User: How does a nanobody grip a surface that mixes charged side chains with small hydrophobic patches across strands and loops? My target is the osmotically inducible protein OsmC from Hyphomicrobiaceae.

Target: MIVTRSHAEPYAIEFSDGKHTGLADAIVADGGREAGFKPFALLEASLATCIAMTIRMYADRHGWALPGLEVRVKYDQSRADAPVLRYDIDFGTADLAPDIRERLLRVAQACPVHKALSNPMSVARSELVV

Starting nanobody: QVQLVESGGGLVQTGGSLRLSCAASGRTSSIHAMGWFRQAPGKEREFVSSILLKLNVGFYANSVKGRFTISRDNAKNTVYLQMNSLKAEDTAVYYCAAEVEFGPNANAPESYDYWGQGTQVTVSS

Co-folded model of the target and the binder:
């Protein structure tokens, strides 16, 4: 569970899972200081890290080195009625057989965050029992 | 256990500058944030500035923003408050504080677990 707290200046928000902390902020155009990640950057980071971790764990089990593995994610809102999380995977200088490369691309789709974001999702406030 | 020792207070003219220091000792690796609070006679202790140690990000009360700068010395577990363009309203006892446990309000004294003894800052015309 993530919990947030505010700081004295707009609009920095500190967040924590109880053991780790991070910082979010608004861009200067919106009155922030850019002292932390924008909220959509955190959405992008969630998917990017999940894909990178899943690929790395799979490759390690098979003894495949992936020096320079890079995952890039962008929340693409160019069509307001059809936003898309687009991702790219760069295996760096790794010399991978084509079938191994294709297998690693399939593994990316198996990461839990990819699965969660690929299905319809609802956002709701917690219900209170009165 | 954490101990905090402030220094650098004194008497200064309006428009002048002072630099406060806060040296932390003890279990300093557990400190999440350090901050400065101040208290004038007959008033409540108020937030001045804070710094997140790992991220090296500073925050300021509106009354001091642009005039005060918080910083840290990576080597010495010391936090500094550079106070420029001082005004009579800045006269107070300045307290250093350390937060170990993530609290609900980073600007509230109640979120800080350890406190120094305070150092007097007096701004005269």
């Amino acid at each position: 569970m993530i919990v947030t707290r505010s700081h004295a200046e707009p609009y920095a928000i500190e967040f924590s899972d109880g053991k780790h902390t991070g910082l979010a902020d608004a861009i200067v155009a919106d009155g922030g200081r850019e002292a932390g990640f924008k909220p959509f950057a955190l959405l992008e980071a969630s998917l990017a890290t999940c894909i990178a971790m899943t690929i790395r764990m799979y490759a390690d089990r098979h003894g495949w080195a992936l020096p320079g593995l890079e995952v890039r994610v962008k929340y693409d809102q160019s069509r307001a009625d059809a936003p898309v999380l687009r991702y790219d995977i760069d295996f760096g200088t790794a010399d991978l057989a084509p079938d191994i490369r294709e297998r690693l691309l399939r593994v990316a789709q198996a990461c839990p965050v990819h699965k969660a974001l690929s299905n319809p999702m609802s956002v709701a406030r917690s219900e209170l029992v009165v | 256990q954490v101990q905090l020792v402030e220094s650098g207070g004194g008497l200064v003219q309006t428009g002048g500058s002072l630099r406060l220091s806060c040296a932390a000792s003890g279990r300093t690796s557990s400190i999440h944030a350090m901050g400065w609070f101040r208290q004038a006679p007959g008033k409540e202790r108020e937030f001045v500035s804070s710094i997140l140690l790992k991220l090296n990000v500073g925050f300021y009360a509106n009354s001091v923003k642009g005039r005060f700068t918080i910083s840290r010395d990576n080597a010495k577990n010391t936090v500094y408050l550079q106070m420029n363009s001082l005004k009579a309203e800045d006269t107070a006892v300045y307290y250093c504080a350390a937060e170990v446990e993530f609290g609900p309000n980073a600007n509230a004294p109640e979120s800080y677990d350890y406190w120094g003894q305070g150092t007097q800052v007096t701004v005269s015309s």

Advisor: It has to cover the hydrophobic patches while giving buried polar groups a partner. All structures and binding effects here are computed predictions, not measurements. Numbering is sequential along each chain, with no antibody scheme.

User: The first round swaps binder His32, which hydrogen-bonds from CDR1 to target Arg5 and Glu14 and touches Thr21. Does His32Asn do anything to binding at all?

Advisor: Yes, it weakens predicted binding. No reliable pose emerges, but the shorter amide may fail to bridge those partners.

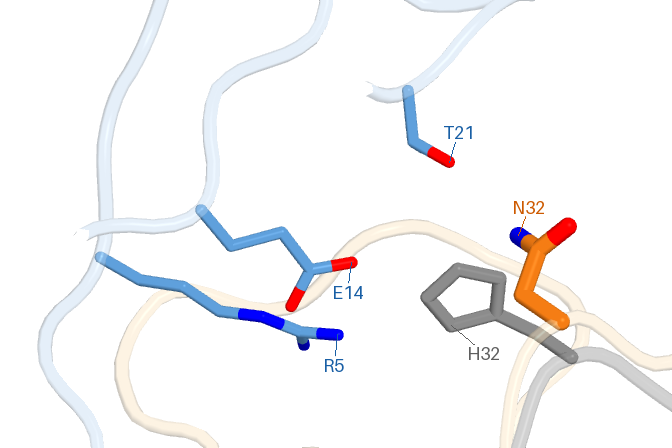
His32Asn near target Arg5, Glu14 and Thr21, with the old side chain gray, the new one orange and target residues blue. Each close-up shows one of several predicted models, with close polar atoms joined by dashes; the description keeps to bonds found in a majority of the models.

User: Leu52 in CDR2 rests against target His7 and Glu14. Is the binder improved by Leu52Phe?

Advisor: It appears not; predicted binding worsens sharply. The binder's placement is uncertain, though the ring may be too bulky here.

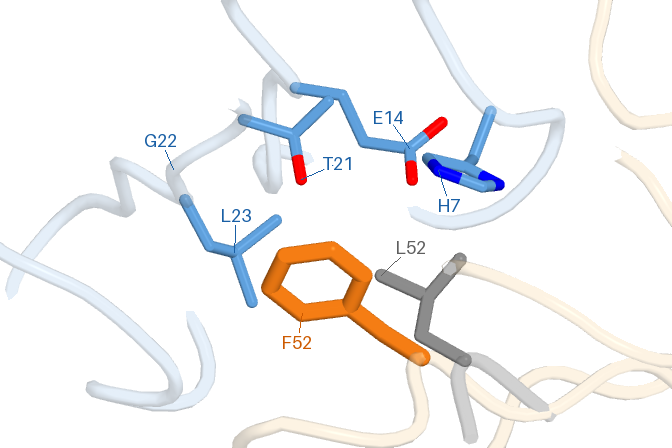
Leu52Phe beside target His7, Glu14 and Leu23.

User: Phe59 in CDR2 lies against target His7 and Ala12. Rate Phe59Leu: helps, hurts, or neutral?

Advisor: Hurts badly, in the prediction. No dependable pose results; leucine perhaps cannot cover this target loop as a flat ring does.

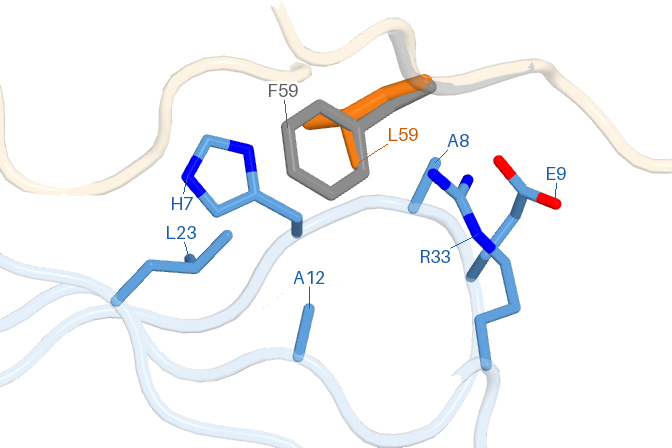
Phe59Leu, laid onto the earlier design's pose, near target His7 and Ala12.

User: I only have budget for improvements. Gly103 in CDR3 hydrogen-bonds through its backbone to target Arg5. Does Gly103Ser qualify?

Advisor: It doesn't; predicted binding goes down. The new contacts are uncertain, but the loop may need glycine's flexibility to reach that arginine.

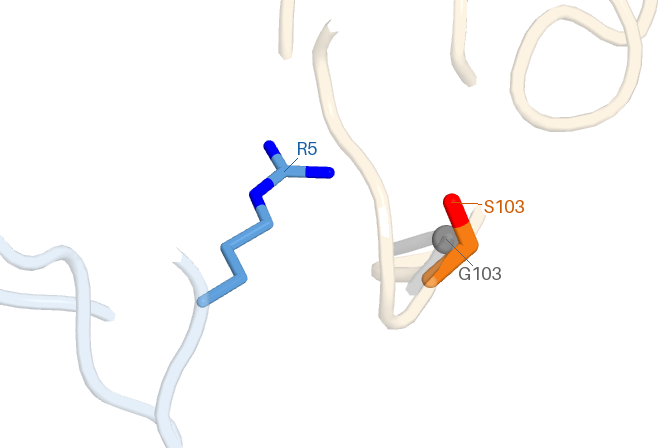
Gly103Ser beside target Arg5.

User: Leu55 in CDR2 touches target Leu23. Does Leu55Gly improve binding?

Advisor: No, it's predicted to be roughly neutral, so the starting design remains the current lead. Glycine makes no lasting contact, while binder Leu52 trades target His7 for Leu23, possibly compensating.

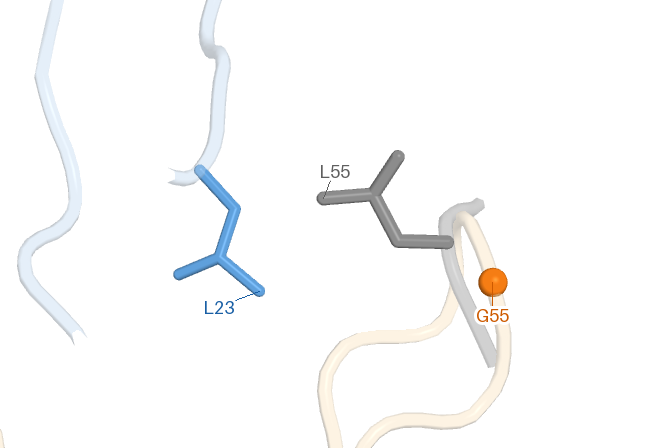
Leu55Gly beside target Leu23.

User: Phe102 in CDR3 spans target Arg5, Glu14, Ser16 and Thr21, next to Gly103's backbone bond. Does Phe102Tyr with Gly103Ser make the binder stickier?

Advisor: No, it's modelled as less sticky, without a convincing pose. Gly103Ser already hurts alone, so the tyrosine's own effect is unclear.

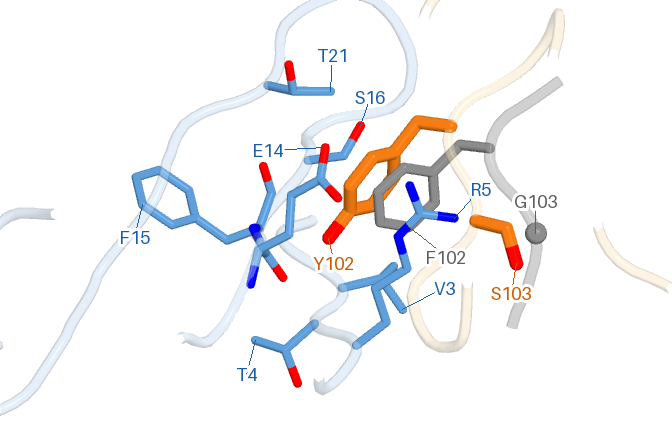
Phe102Tyr and Gly103Ser, laid onto the earlier design's pose, near target Arg5, Glu14, Ser16 and Thr21.

User: Ala106 in CDR3 nestles against target Arg5 and His7, and binder Phe59 against target His7 and Ala12. Does Phe59His with Ala106Gln do anything to binding?

Advisor: Yes, it greatly weakens predicted binding, leaving no trustworthy pose. Both swaps put polar groups at hydrophobic contacts, but this round cannot apportion the blame.

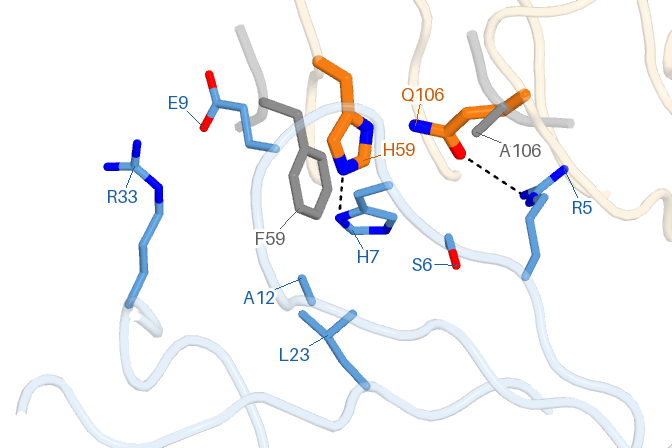
Phe59His and Ala106Gln around target Arg5, His7 and Ala12.

User: Is the binder improved by Phe59Tyr, at that same contact with target His7 and Ala12?

Advisor: It appears not; predicted binding is far worse, and the pose is unsettled. Since leucine also fails, the site seems to prefer an aromatic ring without a polar addition.

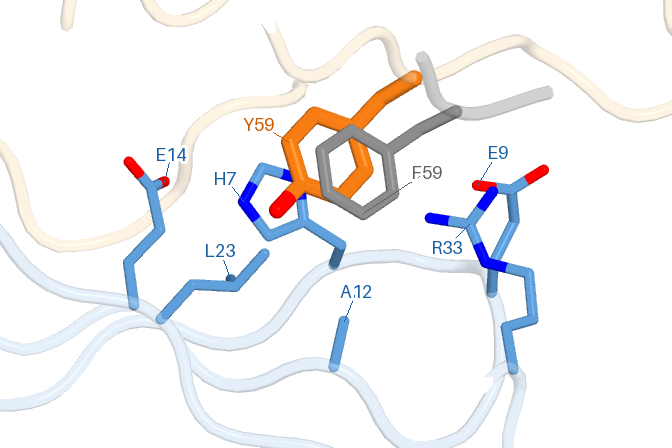
Phe59Tyr near target His7, Glu9 and Ala12.

User: Back to binder Leu55, which touches target Leu23. Rate Leu55Glu: helps, hurts, or neutral?

Advisor: Helps, by prediction, and this becomes the current lead. Glutamate still touches target Leu23. Binder Lys54 gains a hydrogen bond to target Thr21's backbone, binder Val57 reaches target Ala35, and binder Leu52 trades target His7 for Leu23. That trade also accompanies the neutral glycine swap, so the other gains are the likelier explanation.

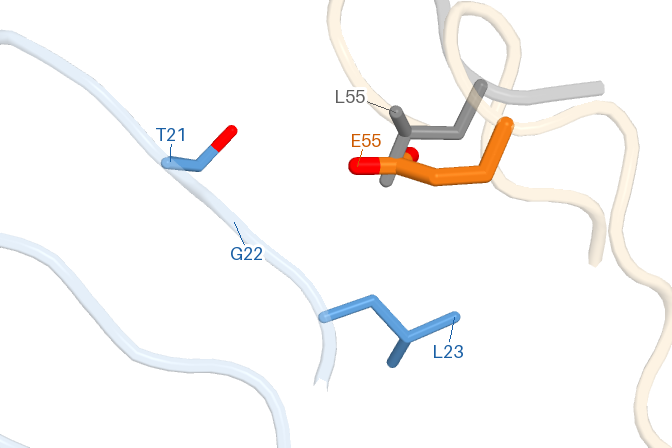
Leu55Glu near target Thr21, Gly22 and Leu23.

User: In CDR3, Glu101 has no lasting target contact, and Asn105 only grazes target Arg5. Does Glu101Gly with Asn105Ser qualify for my budget?

Advisor: It qualifies; predicted binding goes up, and both join the current lead. Contacts are essentially unchanged and don't explain the gain, and neither swap can be credited alone.

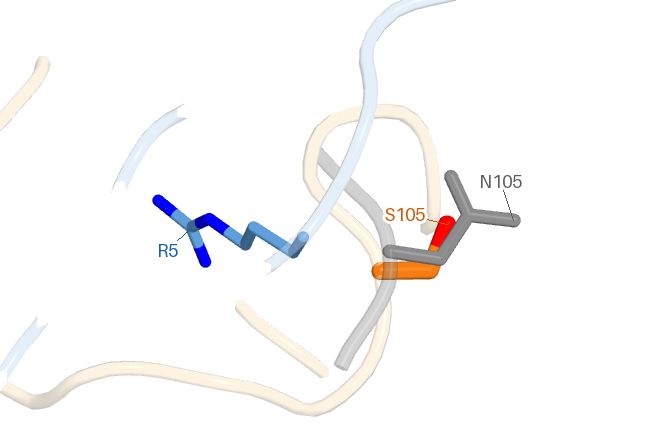
Asn105Ser beside target Arg5.

User: In the current lead, Asn107 of CDR3 just brushes target His7 and Ala8. Does Asn107Asp improve binding?

Advisor: Yes, the prediction improves, and the swap is kept. Aspartate presses against target His7 and hydrogen-bonds to both it and the backbone of Ala8. A carboxylate probably accepts these bonds better than the similarly sized amide.

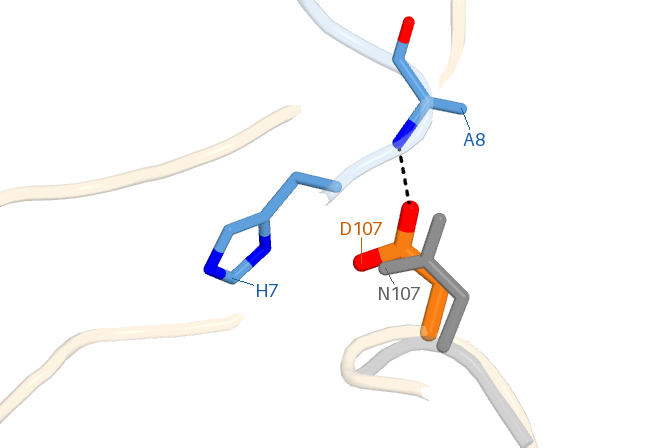
Asn107Asp beside target His7 and Ala8.

User: Val57 in CDR2 sits against target Leu23 and Ala35. Does Val57Gln make the binder stickier?

Advisor: No, it's predicted to be less sticky. Glutamine touches the same residues, but their hydrocarbon side chains offer its amide no partner, which likely favors valine.

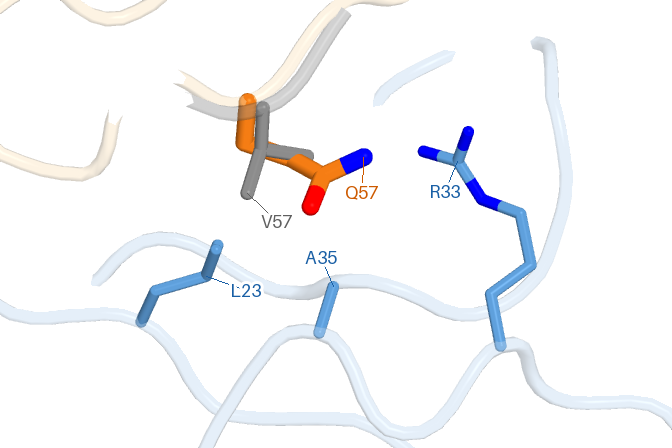
Val57Gln near target Leu23, Arg33 and Ala35.

User: Binder Leu52 now touches target Glu14 and Leu23. Does Leu52Asn do anything to binding?

Advisor: Yes, it weakens predicted binding severely. Asparagine hydrogen-bonds to target Glu14 but loses Leu23, while binder Phe102 picks up target Val3. The new contacts apparently cannot replace leucine's hydrophobic packing.

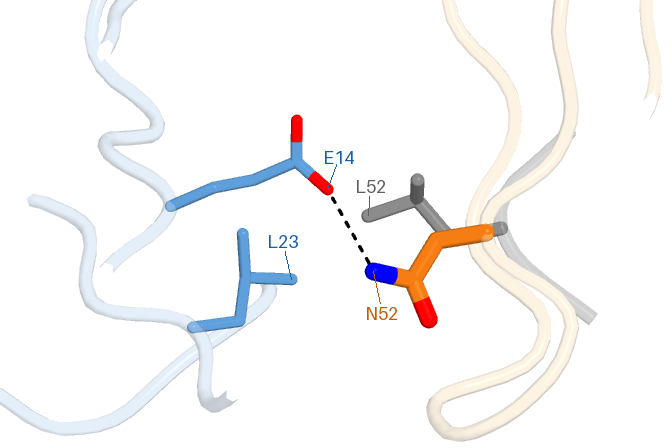
Leu52Asn beside target Glu14 and Leu23.

User: Is the binder improved by Leu52Tyr, replacing the same leucine against target Glu14 and Leu23?

Advisor: It appears not; predicted binding worsens. Tyrosine keeps both contacts and hydrogen-bonds to target His7 and Glu14, but binder His32 loses its contact with target Thr21. As with phenylalanine, a large ring may disturb the surrounding fit.

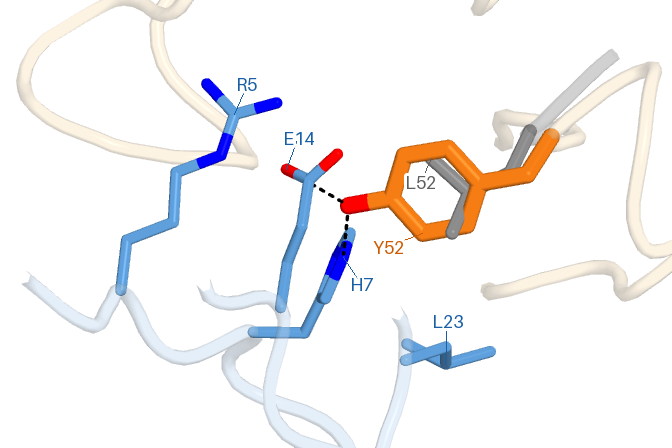
Leu52Tyr among target Arg5, His7, Glu14 and Leu23.

User: Binder Ala106 still meets target Arg5 and His7. Rate Ala106Gln alone: helps, hurts, or neutral?

Advisor: Hurts, with a large predicted loss. Glutamine touches and hydrogen-bonds to target His7 but gives up Arg5. This spot probably fits a methyl group better than a long polar chain.

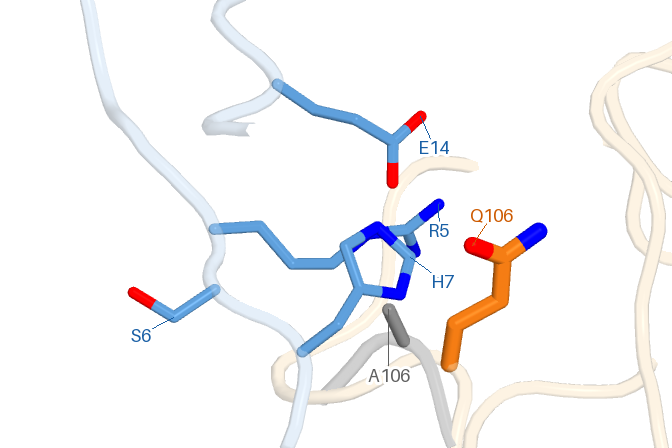
Ala106Gln near target Arg5, Ser6 and His7.

User: Gly58 in CDR2 makes a backbone hydrogen bond to target Arg33. Does Gly58Trp qualify for my budget?

Advisor: It doesn't; predicted binding goes down. The backbone bond survives, so the contacts don't explain the loss. The loop may simply accommodate glycine more easily.

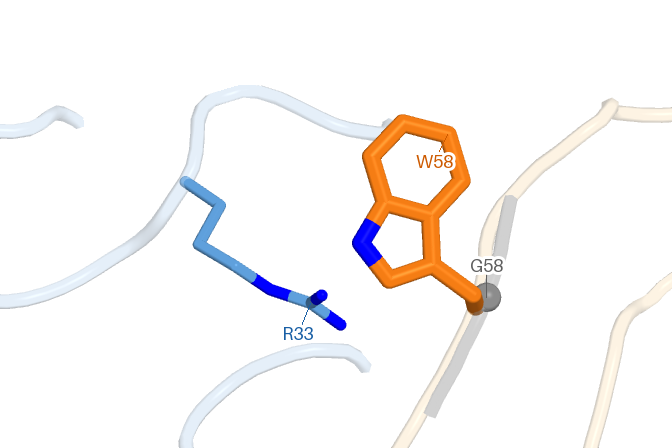
Gly58Trp beside target Arg33.

User: Which design comes out best overall?

Advisor: The one carrying Leu55Glu, Glu101Gly, Asn105Ser and Asn107Asp. It is predicted to bind far better than the start, with moderate confidence in its interface.

Final nanobody: QVQLVESGGGLVQTGGSLRLSCAASGRTSSIHAMGWFRQAPGKEREFVSSILLKENVGFYANSVKGRFTISRDNAKNTVYLQMNSLKAEDTAVYYCAAEVGFGPSADAPESYDYWGQGTQVTVSS

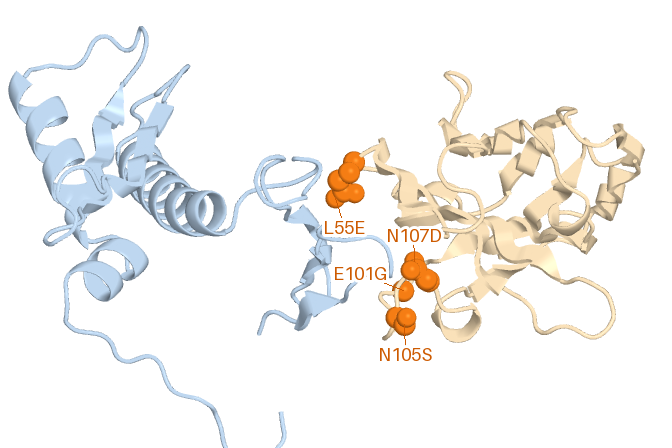
The whole final complex, with the target pale blue, the binder pale orange and side chains that differ from the start as orange spheres.

User: What does this target want from a binder?

Advisor: The predictions favor closely fitted hydrophobic side chains: binder Leu52 and Val57 around target Leu23, an unmodified Phe59 ring against target His7 and Ala12, and a small Ala106 against target Arg5 and His7. Binder Phe102 lies across the target's strands, though it is never swapped alone.

Among polar contacts, they favor binder His32 facing target Glu14, an acidic Asp107 at target His7 and Ala8, and Glu55 beside target Leu23, with binder Lys54 bonding to target Thr21. The modelled salt bridges, binder Glu99 to target Arg5 and binder Lys65 to target Glu9, are present but untested. Glycine is preferred at binder positions 58 and 103, whose backbones bond to target arginines, and Gly101 with Ser105 is favored as a pair.

The predictions disfavor aromatic bulk at binder position 52 and polar replacements at 52, 57, 59 and 106, even where these add a hydrogen bond.